Client: A tyrosine at the very end of the target sequence sits against my nanobody. The target is a DUF4829 domain-containing protein from Lachnospira eligens.

Target: MEDAVKVIKRKFKHMKGFELHKVYFVDDEFSESTLQAVNAKGKKQGWTEKFTQVVYFQTDFQTPIKESDINNPEWEANTEYIHYGWTLARSDGGKWRIISEGY

Starting nanobody: QVQLQESGGGLVQAGGSLRLSCAASGRIRNLRAMGWYRQAPGKERELVATIRGGGLEDYADSVRGRFTIARDNAKNTVYLQMNSLNPEDTAVYYCNAVKRNPLTDESTDYWGQGTQVTVSS

Computed backbone of the complex, before any changes:
């Protein structure tokens, strides 16, 4: 759990001009169908791991003031995003991979 | 599952104002969007205003500058402030919420029952 949050904190640290404001832990019950869907999505993204662990959490963050500093078409400049979702998955003992993000 | 309950509709004279409310319950913390649609007799349902998860607002041209959408996250409620009403605003107003499945990217629309707004001359 904490290691997955660290992945997102590091992502924001490398995104110049973004400010991470808050992280929310969301209850993460993993059904077999959830694991199947995560593995299917991961495979489409090119991951070869068999994912066995999933976490879902949300963040509040502020985007940079200038639109030219934004290179993700889903984000607006000078905007606070509240309860933005993150789904991460890993194999046993593996690295956490971002499988899905957003609203 | 998302449940939506509208309130605040009614009869108002032209030039008047109304505030519609839509209270959301259920699995509602990470909705892609909430908004208002309306349907007048003999017409198709049309978009009035939306607010996306990041707070970005959008309005139909016919209401821009007169209507304001707002979200109160603490109450899980979305409001539509309707000013300078005219008879052409007469319609049933429906609250809408859009929830995305983050694993399949499929979206599901949820709808309220609707609230009547009638603007008299």
């Amino acid at each position: 759990m904490e290691d997955a949050v660290k992945v997102i904190k590091r992502k924001f640290k490398h995104m110049k001009g973004f400010e991470l404001h808050k992280v929310y832990f969301v209850d993460d019950e993993f059904s077999e169908s959830t694991l199947q869907a995560v593995n299917a999505k991961g495979k489409k993204q090119g991951w070869t791991e068999k994912f066995t662990q999933v976490v879902y959490f949300q963040t509040d963050f502020q985007t940079p003031i200038k639109e030219s500093d934004i290179n993700n078409p889903e984000w607006e400049a000078n905007t606070e995003y509240i309860h933005y979702g993150w789904t991460l998955a890993r194999s046993d003992g593996g690295k956490w991979r971002i499988i899905s993000e957003g609203y | 599952q998302v449940q939506l309950q509208e309130s605040g509709g009614g009869l108002v004279q032209a030039g008047g104002s109304l505030r519609l409310s839509c209270a959301a319950s259920g699995r509602i913390r990470n909705l892609r969007a909430m908004g208002w649609y309306r349907q007048a007799p003999g017409k198709e349902r049309e978009l009035v205003a939306t607010i996306r998860g990041g707070g970005l607002e959008d309005y139909a041209d016919s209401v821009r500058g007169r209507f304001t959408i707002a979200r109160d996250n603490a109450k899980n409620t979305v409001y539509l402030q309707m000013n300078s009403l005219n008879p052409e605003d007469t319609a049933v107003y429906y609250c809408n919420a859009v929830k995305r499945n983050p694993l399949t990217d499929e979206s599901t629309d949820y709808w309220g029952q609707g609230t009547q707004v009638t603007v008299s001359s």

How do they meet?

Consultant: Every structure and outcome here is computed, with the effect of a sequence change inferred from the predicted interface. Numbering runs sequentially along each chain, without an antibody scheme. That tyrosine is target Tyr103. Binder Asn30, Arg32 and Arg100 rest against it, and Gly53 hydrogen-bonds to it through the backbone. In CDR3, Leu103 covers the target's helical Ala37 and Val38, while Asp105 forms a salt bridge with target Lys41.

Client: Taking that as the working design, is a mutant with Asn30Arg, Leu31Val and Gly53Arg expected to enhance or reduce affinity?

Consultant: It is expected to reduce it greatly, and no reliable pose emerges. All three positions, in CDR1 and CDR2, border target Tyr103. Two long arginines may crowd that ring, though the replacements cannot be judged separately.

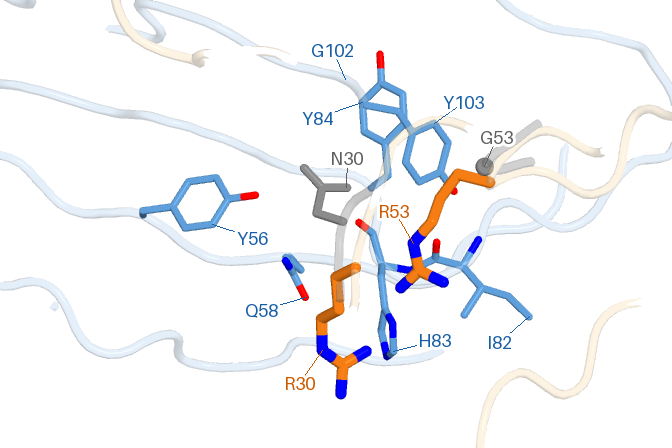
Asn30Arg and Gly53Arg overlaid on the earlier pose near target Tyr56 and Tyr103, with old side chains gray, new ones orange and target residues blue. Only one of the repeated predictions is pictured each time, with dashes for its possible hydrogen bonds; the text counts only contacts that most of the models share.

Client: Does Leu31Ile, Gly53Pro and Leu103Ala gain or lose affinity?

Consultant: It loses heavily in the prediction, with no dependable placement. Proline restricts the backbone and removes its amide hydrogen, which could disturb Gly53's bond to target Tyr103. Alanine offers the target helix much less nonpolar surface than leucine.

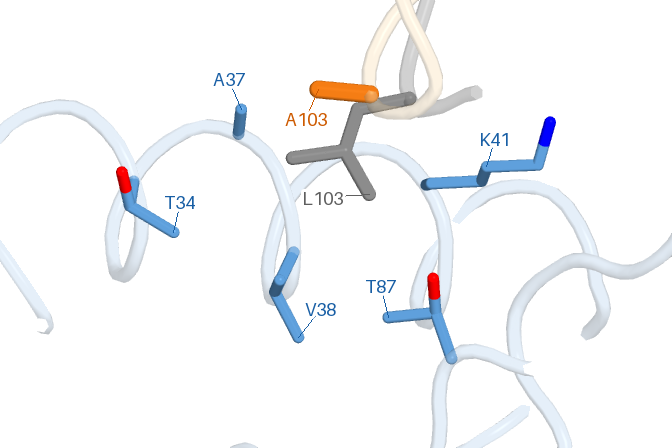
Leu103Ala overlaid on the earlier pose beside target Ala37, Val38 and Lys41.

Client: Suppose I introduce Arg32Lys, Gly54Leu and Leu103Ile. What happens to binding?

Consultant: Predicted binding increases, making this the working design. Gly54 only grazed the target, whereas Leu54 in CDR2 nestles against target Glu74, Tyr81 and Tyr103. Ile103 keeps the helix contacts and adds packing and a backbone hydrogen bond with target Lys41. Lys32 gives up arginine's hydrogen bond and most of its contact with Tyr103. Elsewhere, binder Asn30 reaches target Tyr56, and framework Asn73 bonds to Tyr103. Burying leucine among aromatic rings plausibly helps, but the replacements share the credit.

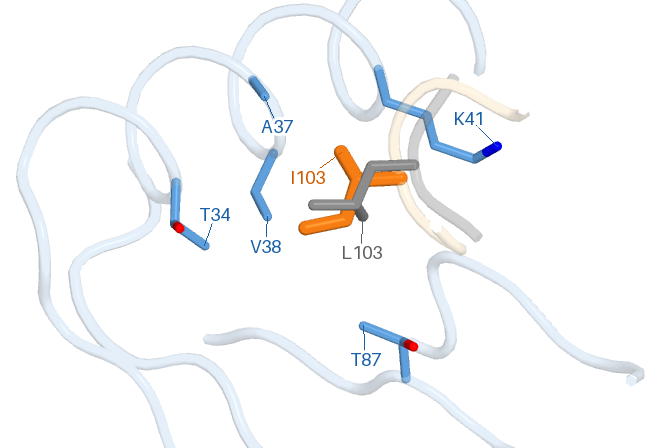
Leu103Ile beside target Ala37, Val38 and Lys41.

Client: Should Asn30Ser, Arg100Lys and Ile103Val enhance or reduce affinity?

Consultant: A large reduction is expected, and the pose becomes uncertain. Binder Asn30 hydrogen-bonds to target Tyr56 and the Gly102 backbone, which serine may be too short to reach. Binder Arg100 bonds to the backbone of target Gly102 and Tyr103. Lysine keeps the charge but lacks arginine's broad array of hydrogen-bond donors.

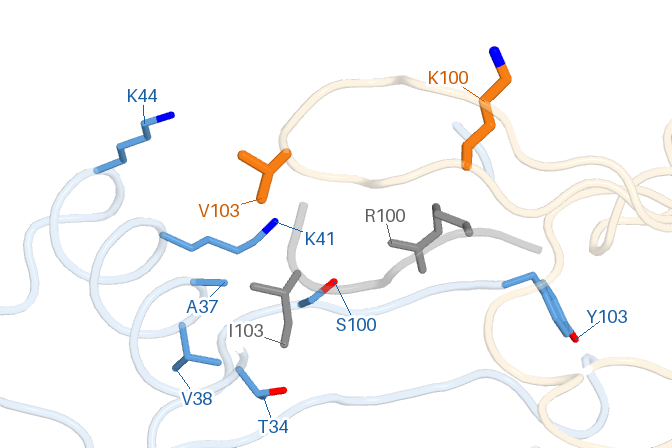
Ile103Val and Arg100Lys overlaid on the earlier pose near target Val38, Lys41 and Tyr103.

Client: Is affinity gained or lost with Leu54Ala, Arg100Ser and Pro102Phe?

Consultant: Much is lost in the model, which finds no convincing arrangement. Alanine and serine probably fall short of the contacts Leu54 and Arg100 make around target Tyr103. Phenylalanine also adds bulk and frees the CDR3 backbone where Pro102 hydrogen-bonds to target Ser100.

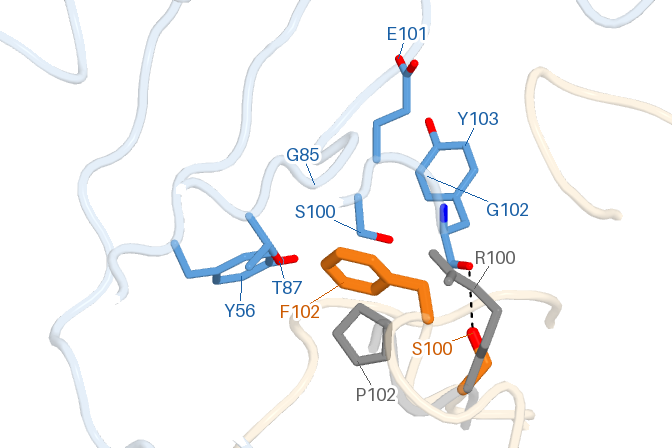
Pro102Phe and Arg100Ser near target Tyr56, Ser100 and Tyr103.

Client: What happens to binding with Lys32Tyr, Leu54Gly and Asp58Leu?

Consultant: Predicted binding drops sharply, leaving no trustworthy pose. Glycine removes leucine's packing against the target tyrosines, yet the starting design had glycine there, so that is probably not the whole explanation. Lys32 only brushes target Tyr103 and Asp58 has no consistent contact, so their contacts explain little.

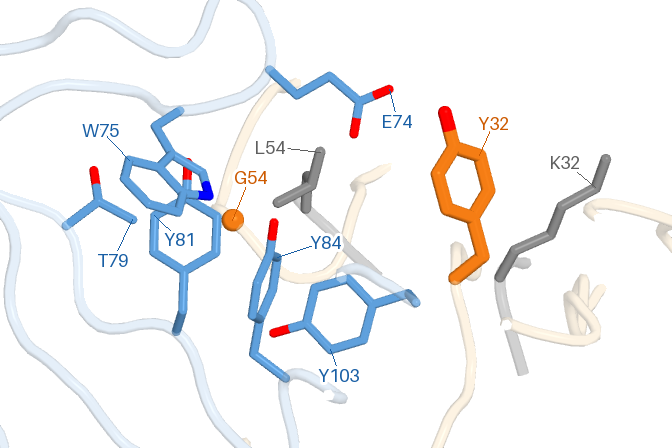
Leu54Gly and Lys32Tyr near target Glu74, Tyr81 and Tyr103.

Client: Would you expect Leu54Arg, Arg100Phe and Pro102Ala to enhance or reduce affinity?

Consultant: I expect a steep reduction, with no settled pose. Arginine at 54 might pair with target Glu74, but it also puts charge where leucine lies against aromatic rings. Phenylalanine cannot supply Arg100's side-chain hydrogen bonds, and alanine may loosen CDR3.

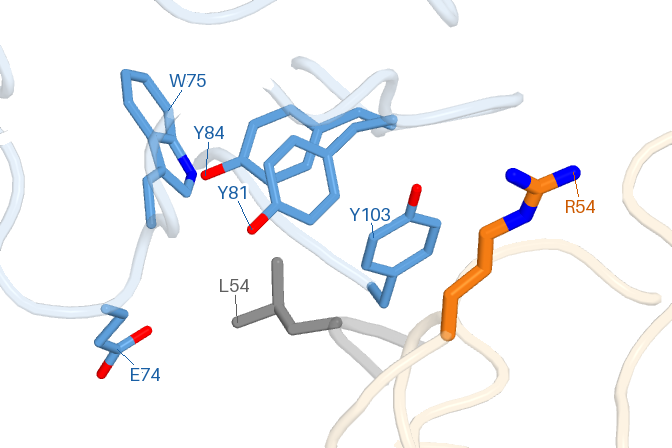
Leu54Arg overlaid on the earlier pose near target Glu74, Tyr81 and Tyr103.

Client: Does the Asn30Val, Leu54Ile and Arg100Gly mutant gain or lose affinity?

Consultant: It loses a great deal of predicted affinity and cannot be placed reliably. Valine and glycine remove the polar groups with which Asn30 and Arg100 hold the target's final residues. That could mask any effect of the milder change to isoleucine.

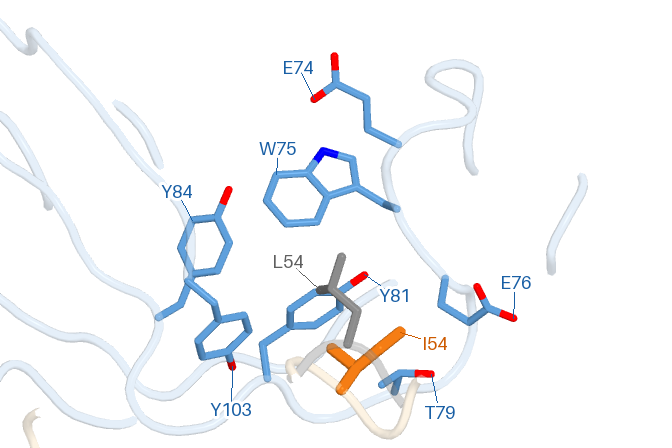
Leu54Ile near target Glu74, Tyr81 and Tyr103.

Client: If I introduce Arg29Asn, Gly53Tyr and Arg100His, what does binding do?

Consultant: It falls steeply in the model, and the pose is unresolved. Arg29 in CDR1 pairs with target Asp27 and leans on Tyr56, and neutral asparagine cannot keep that salt bridge. Histidine lacks Arg100's reach, while tyrosine at 53 may crowd target Tyr103.

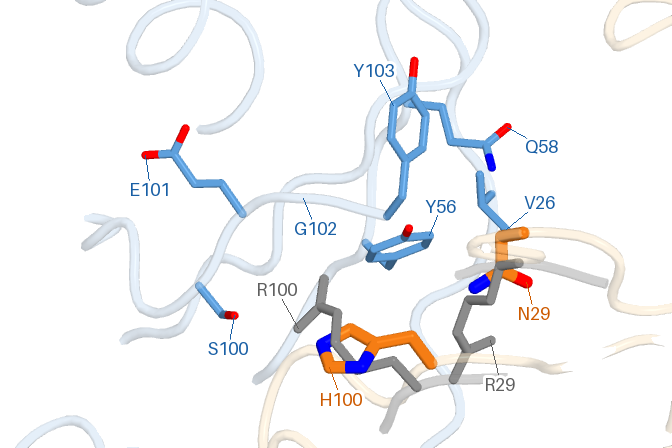
Arg29Asn and Arg100His near target Tyr56, Gly102 and Tyr103.

Client: Is Asn30Ser with Gly53Tyr and Ile103Val expected to be enhancing or reducing?

Consultant: Strongly reducing is the prediction, without a credible pose. Arg100 is intact, so keeping it is not sufficient. Shortening Asn30, enlarging Gly53 beside target Tyr103 or trimming Ile103 against the helix could each contribute.

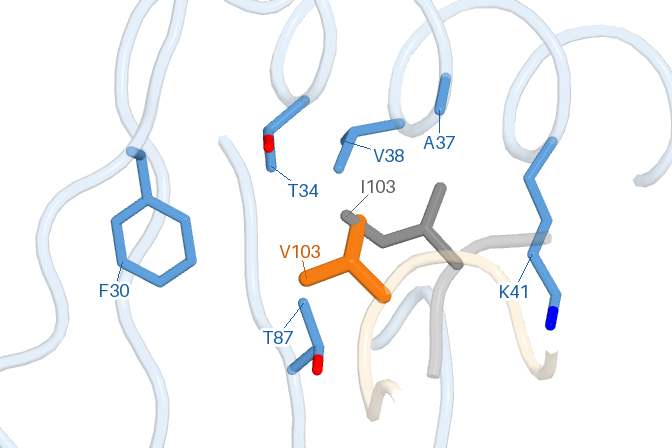
Ile103Val beside target Ala37, Val38 and Lys41.

Client: Do Gly53Arg, Arg100Thr and Ile103Leu bring a gain or a loss?

Consultant: They bring a large predicted loss and no well-defined complex. Leucine already sat against the target helix in the starting design. Suspicion therefore falls more on added bulk at 53 and on threonine's short reach toward the target backbone.

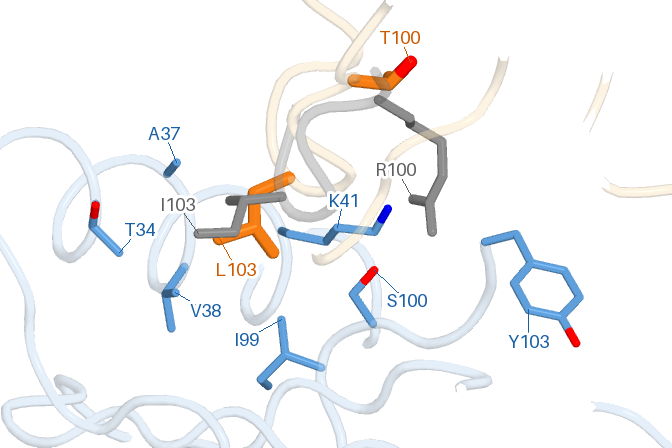
Ile103Leu and Arg100Thr near target Val38, Lys41 and Tyr103.

Client: Say I make Gly53Tyr, Leu54Met and Arg100Asn. What becomes of binding?

Consultant: Modelled binding decreases greatly, and the binder's position is unclear. Methionine preserves Leu54's nonpolar character, but its neighbour becomes a large ring beside target Tyr103. Asparagine can hydrogen-bond, though probably not across the distance Arg100 spans.

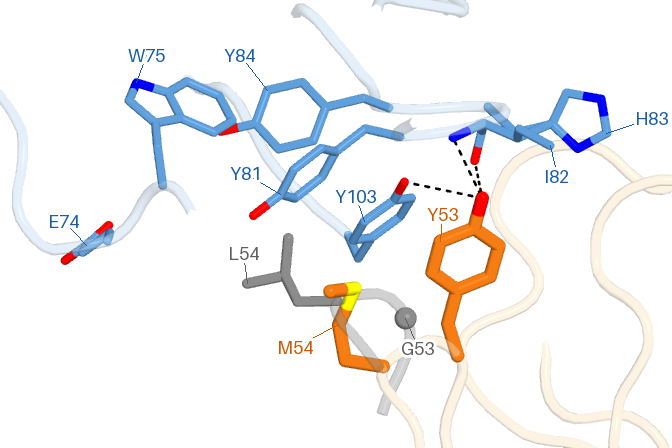
Leu54Met and Gly53Tyr near target Tyr81, His83 and Tyr103.

Client: Are Leu54Met, Arg100Trp and Ile103Thr likely to enhance or reduce affinity?

Consultant: A large reduction is predicted, again with no firm pose. Tryptophan has size but lacks arginine's charge and flexibility, and threonine brings a hydroxyl to nonpolar target Ala37 and Val38. Every mutant replacing Arg100 so far fares badly, which suggests it matters, although each carries other replacements.

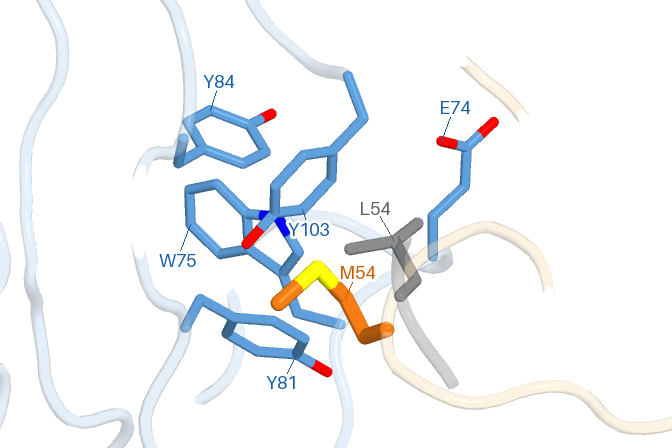
Leu54Met overlaid on the earlier pose near target Glu74, Tyr81 and Tyr103.

Client: Does Pro102Ala, Ile103Ser and Asp105Glu gain or lose affinity?

Consultant: It loses predicted affinity, and the binder adopts a different pose. Pro102's bond to target Ser100 gives way to Ala102 resting on Tyr81 and pairing backbones with Ile82. Ser103 leaves the helix to bond with the backbone of target Glu80. Glu105 bonds to target His83, whereas Asp105 only skimmed Lys41. These new contacts apparently do not repay the loss of the old arrangement.

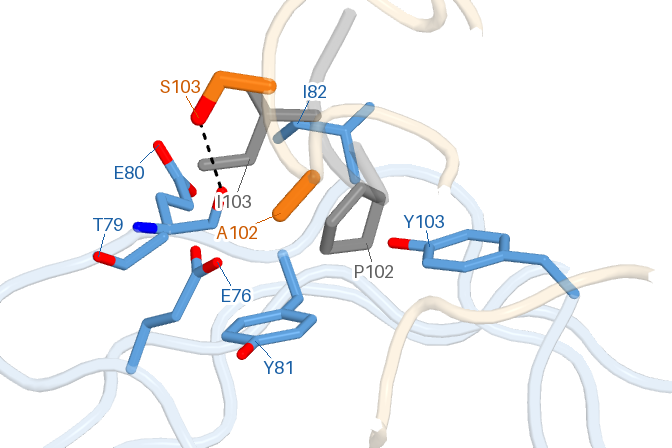
Pro102Ala and Ile103Ser near target Glu80, Tyr81 and Ile82, with the old binder overlaid on the new pose.

Client: What happens to binding if I introduce Ile28Thr, Arg29Phe and Arg52Ser?

Consultant: Binding is predicted to increase, and this becomes the working design. Phe29 surrenders the salt bridge to target Asp27 but spreads over Val26, Tyr56, Gln58 and Gly85, a patch that seems to suit a flat, nonpolar ring. Binder Arg27 gains a salt bridge with target Asp28, while Asn30 lets go of Tyr56. Positions 28 and 52 have no lasting contact before or after, so phenylalanine is the likeliest contributor, though it is not isolated.

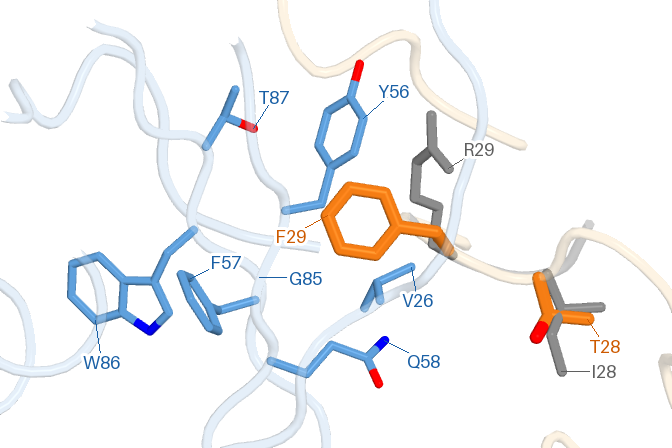
Arg29Phe and Ile28Thr near target Val26, Tyr56 and Gln58.

Client: Is Leu56Ser, Val98Ile and Lys99Gln expected to enhance or reduce affinity?

Consultant: It is expected to enhance it, so these replacements are kept too. None of these CDR2 and CDR3 positions touches the target consistently, before or after. Binder Arg100 gains a hydrogen bond to target Ser100, while Arg27 loses salt bridges to target Asp28 and Glu29, and Ile103 stops packing against Lys41. The loops may settle differently, but the contacts do not clearly explain the gain.

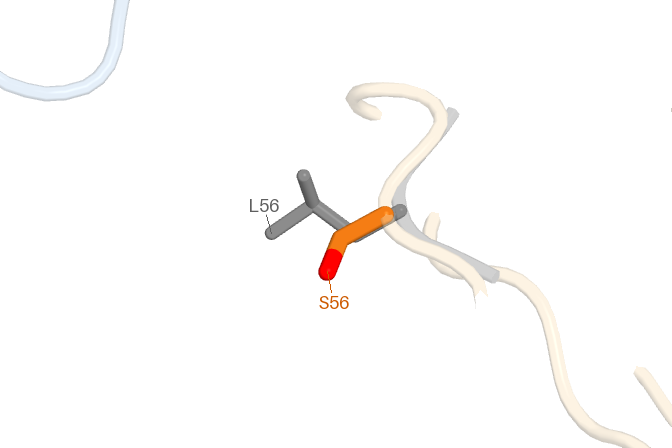
Leu56Ser, with no target residue near enough to be drawn.

Client: Which design comes out best overall?

Consultant: That one, with a confidently modelled interface and far better predicted binding than the start. It carries Ile28Thr, Arg29Phe, Arg32Lys, Arg52Ser, Gly54Leu, Leu56Ser, Val98Ile, Lys99Gln and Leu103Ile.

Final nanobody: QVQLQESGGGLVQAGGSLRLSCAASGRTFNLKAMGWYRQAPGKERELVATISGLGSEDYADSVRGRFTIARDNAKNTVYLQMNSLNPEDTAVYYCNAIQRNPITDESTDYWGQGTQVTVSS

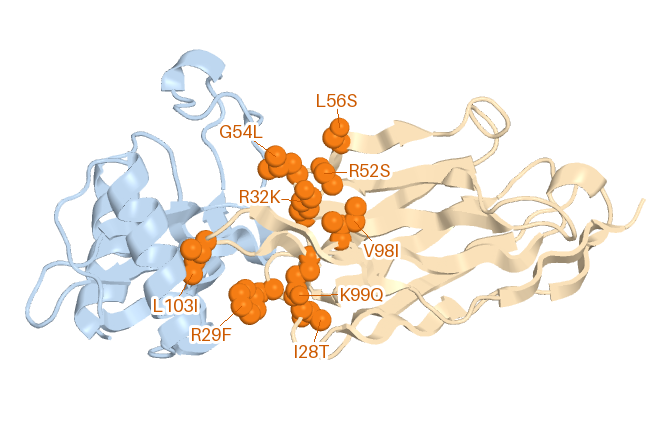
The final complex, with the target pale blue, the binder pale orange and side chains that differ from the start as orange spheres.

Client: So what does this target want from a binder?

Consultant: The predictions favor hydrogen bonds around the target's final residues, flanked by nonpolar packing. Binder Arg100 supplies long-reaching donors to target Ser100 and the Gly102 and Tyr103 backbone. Asn30 offers an amide to Gly102, and framework Asn73 bonds to Ile82, His83 and Tyr103.

For packing, they favor aromatic Phe29 on target Val26 and Tyr56, aliphatic Leu54 against Glu74, Tyr81 and Tyr103, and branched Ile103 on Ala37 and Val38. Binder Pro102 rests on target Tyr56 and bonds through its backbone to Ser100, while binder Arg27 provides a positive charge for target Asp27.

They argue against replacing Arg100 or Asn30, putting bulk or proline at Gly53, and making binder position 103 small or polar. Since the replacements always come in groups, each of these preferences remains an inference.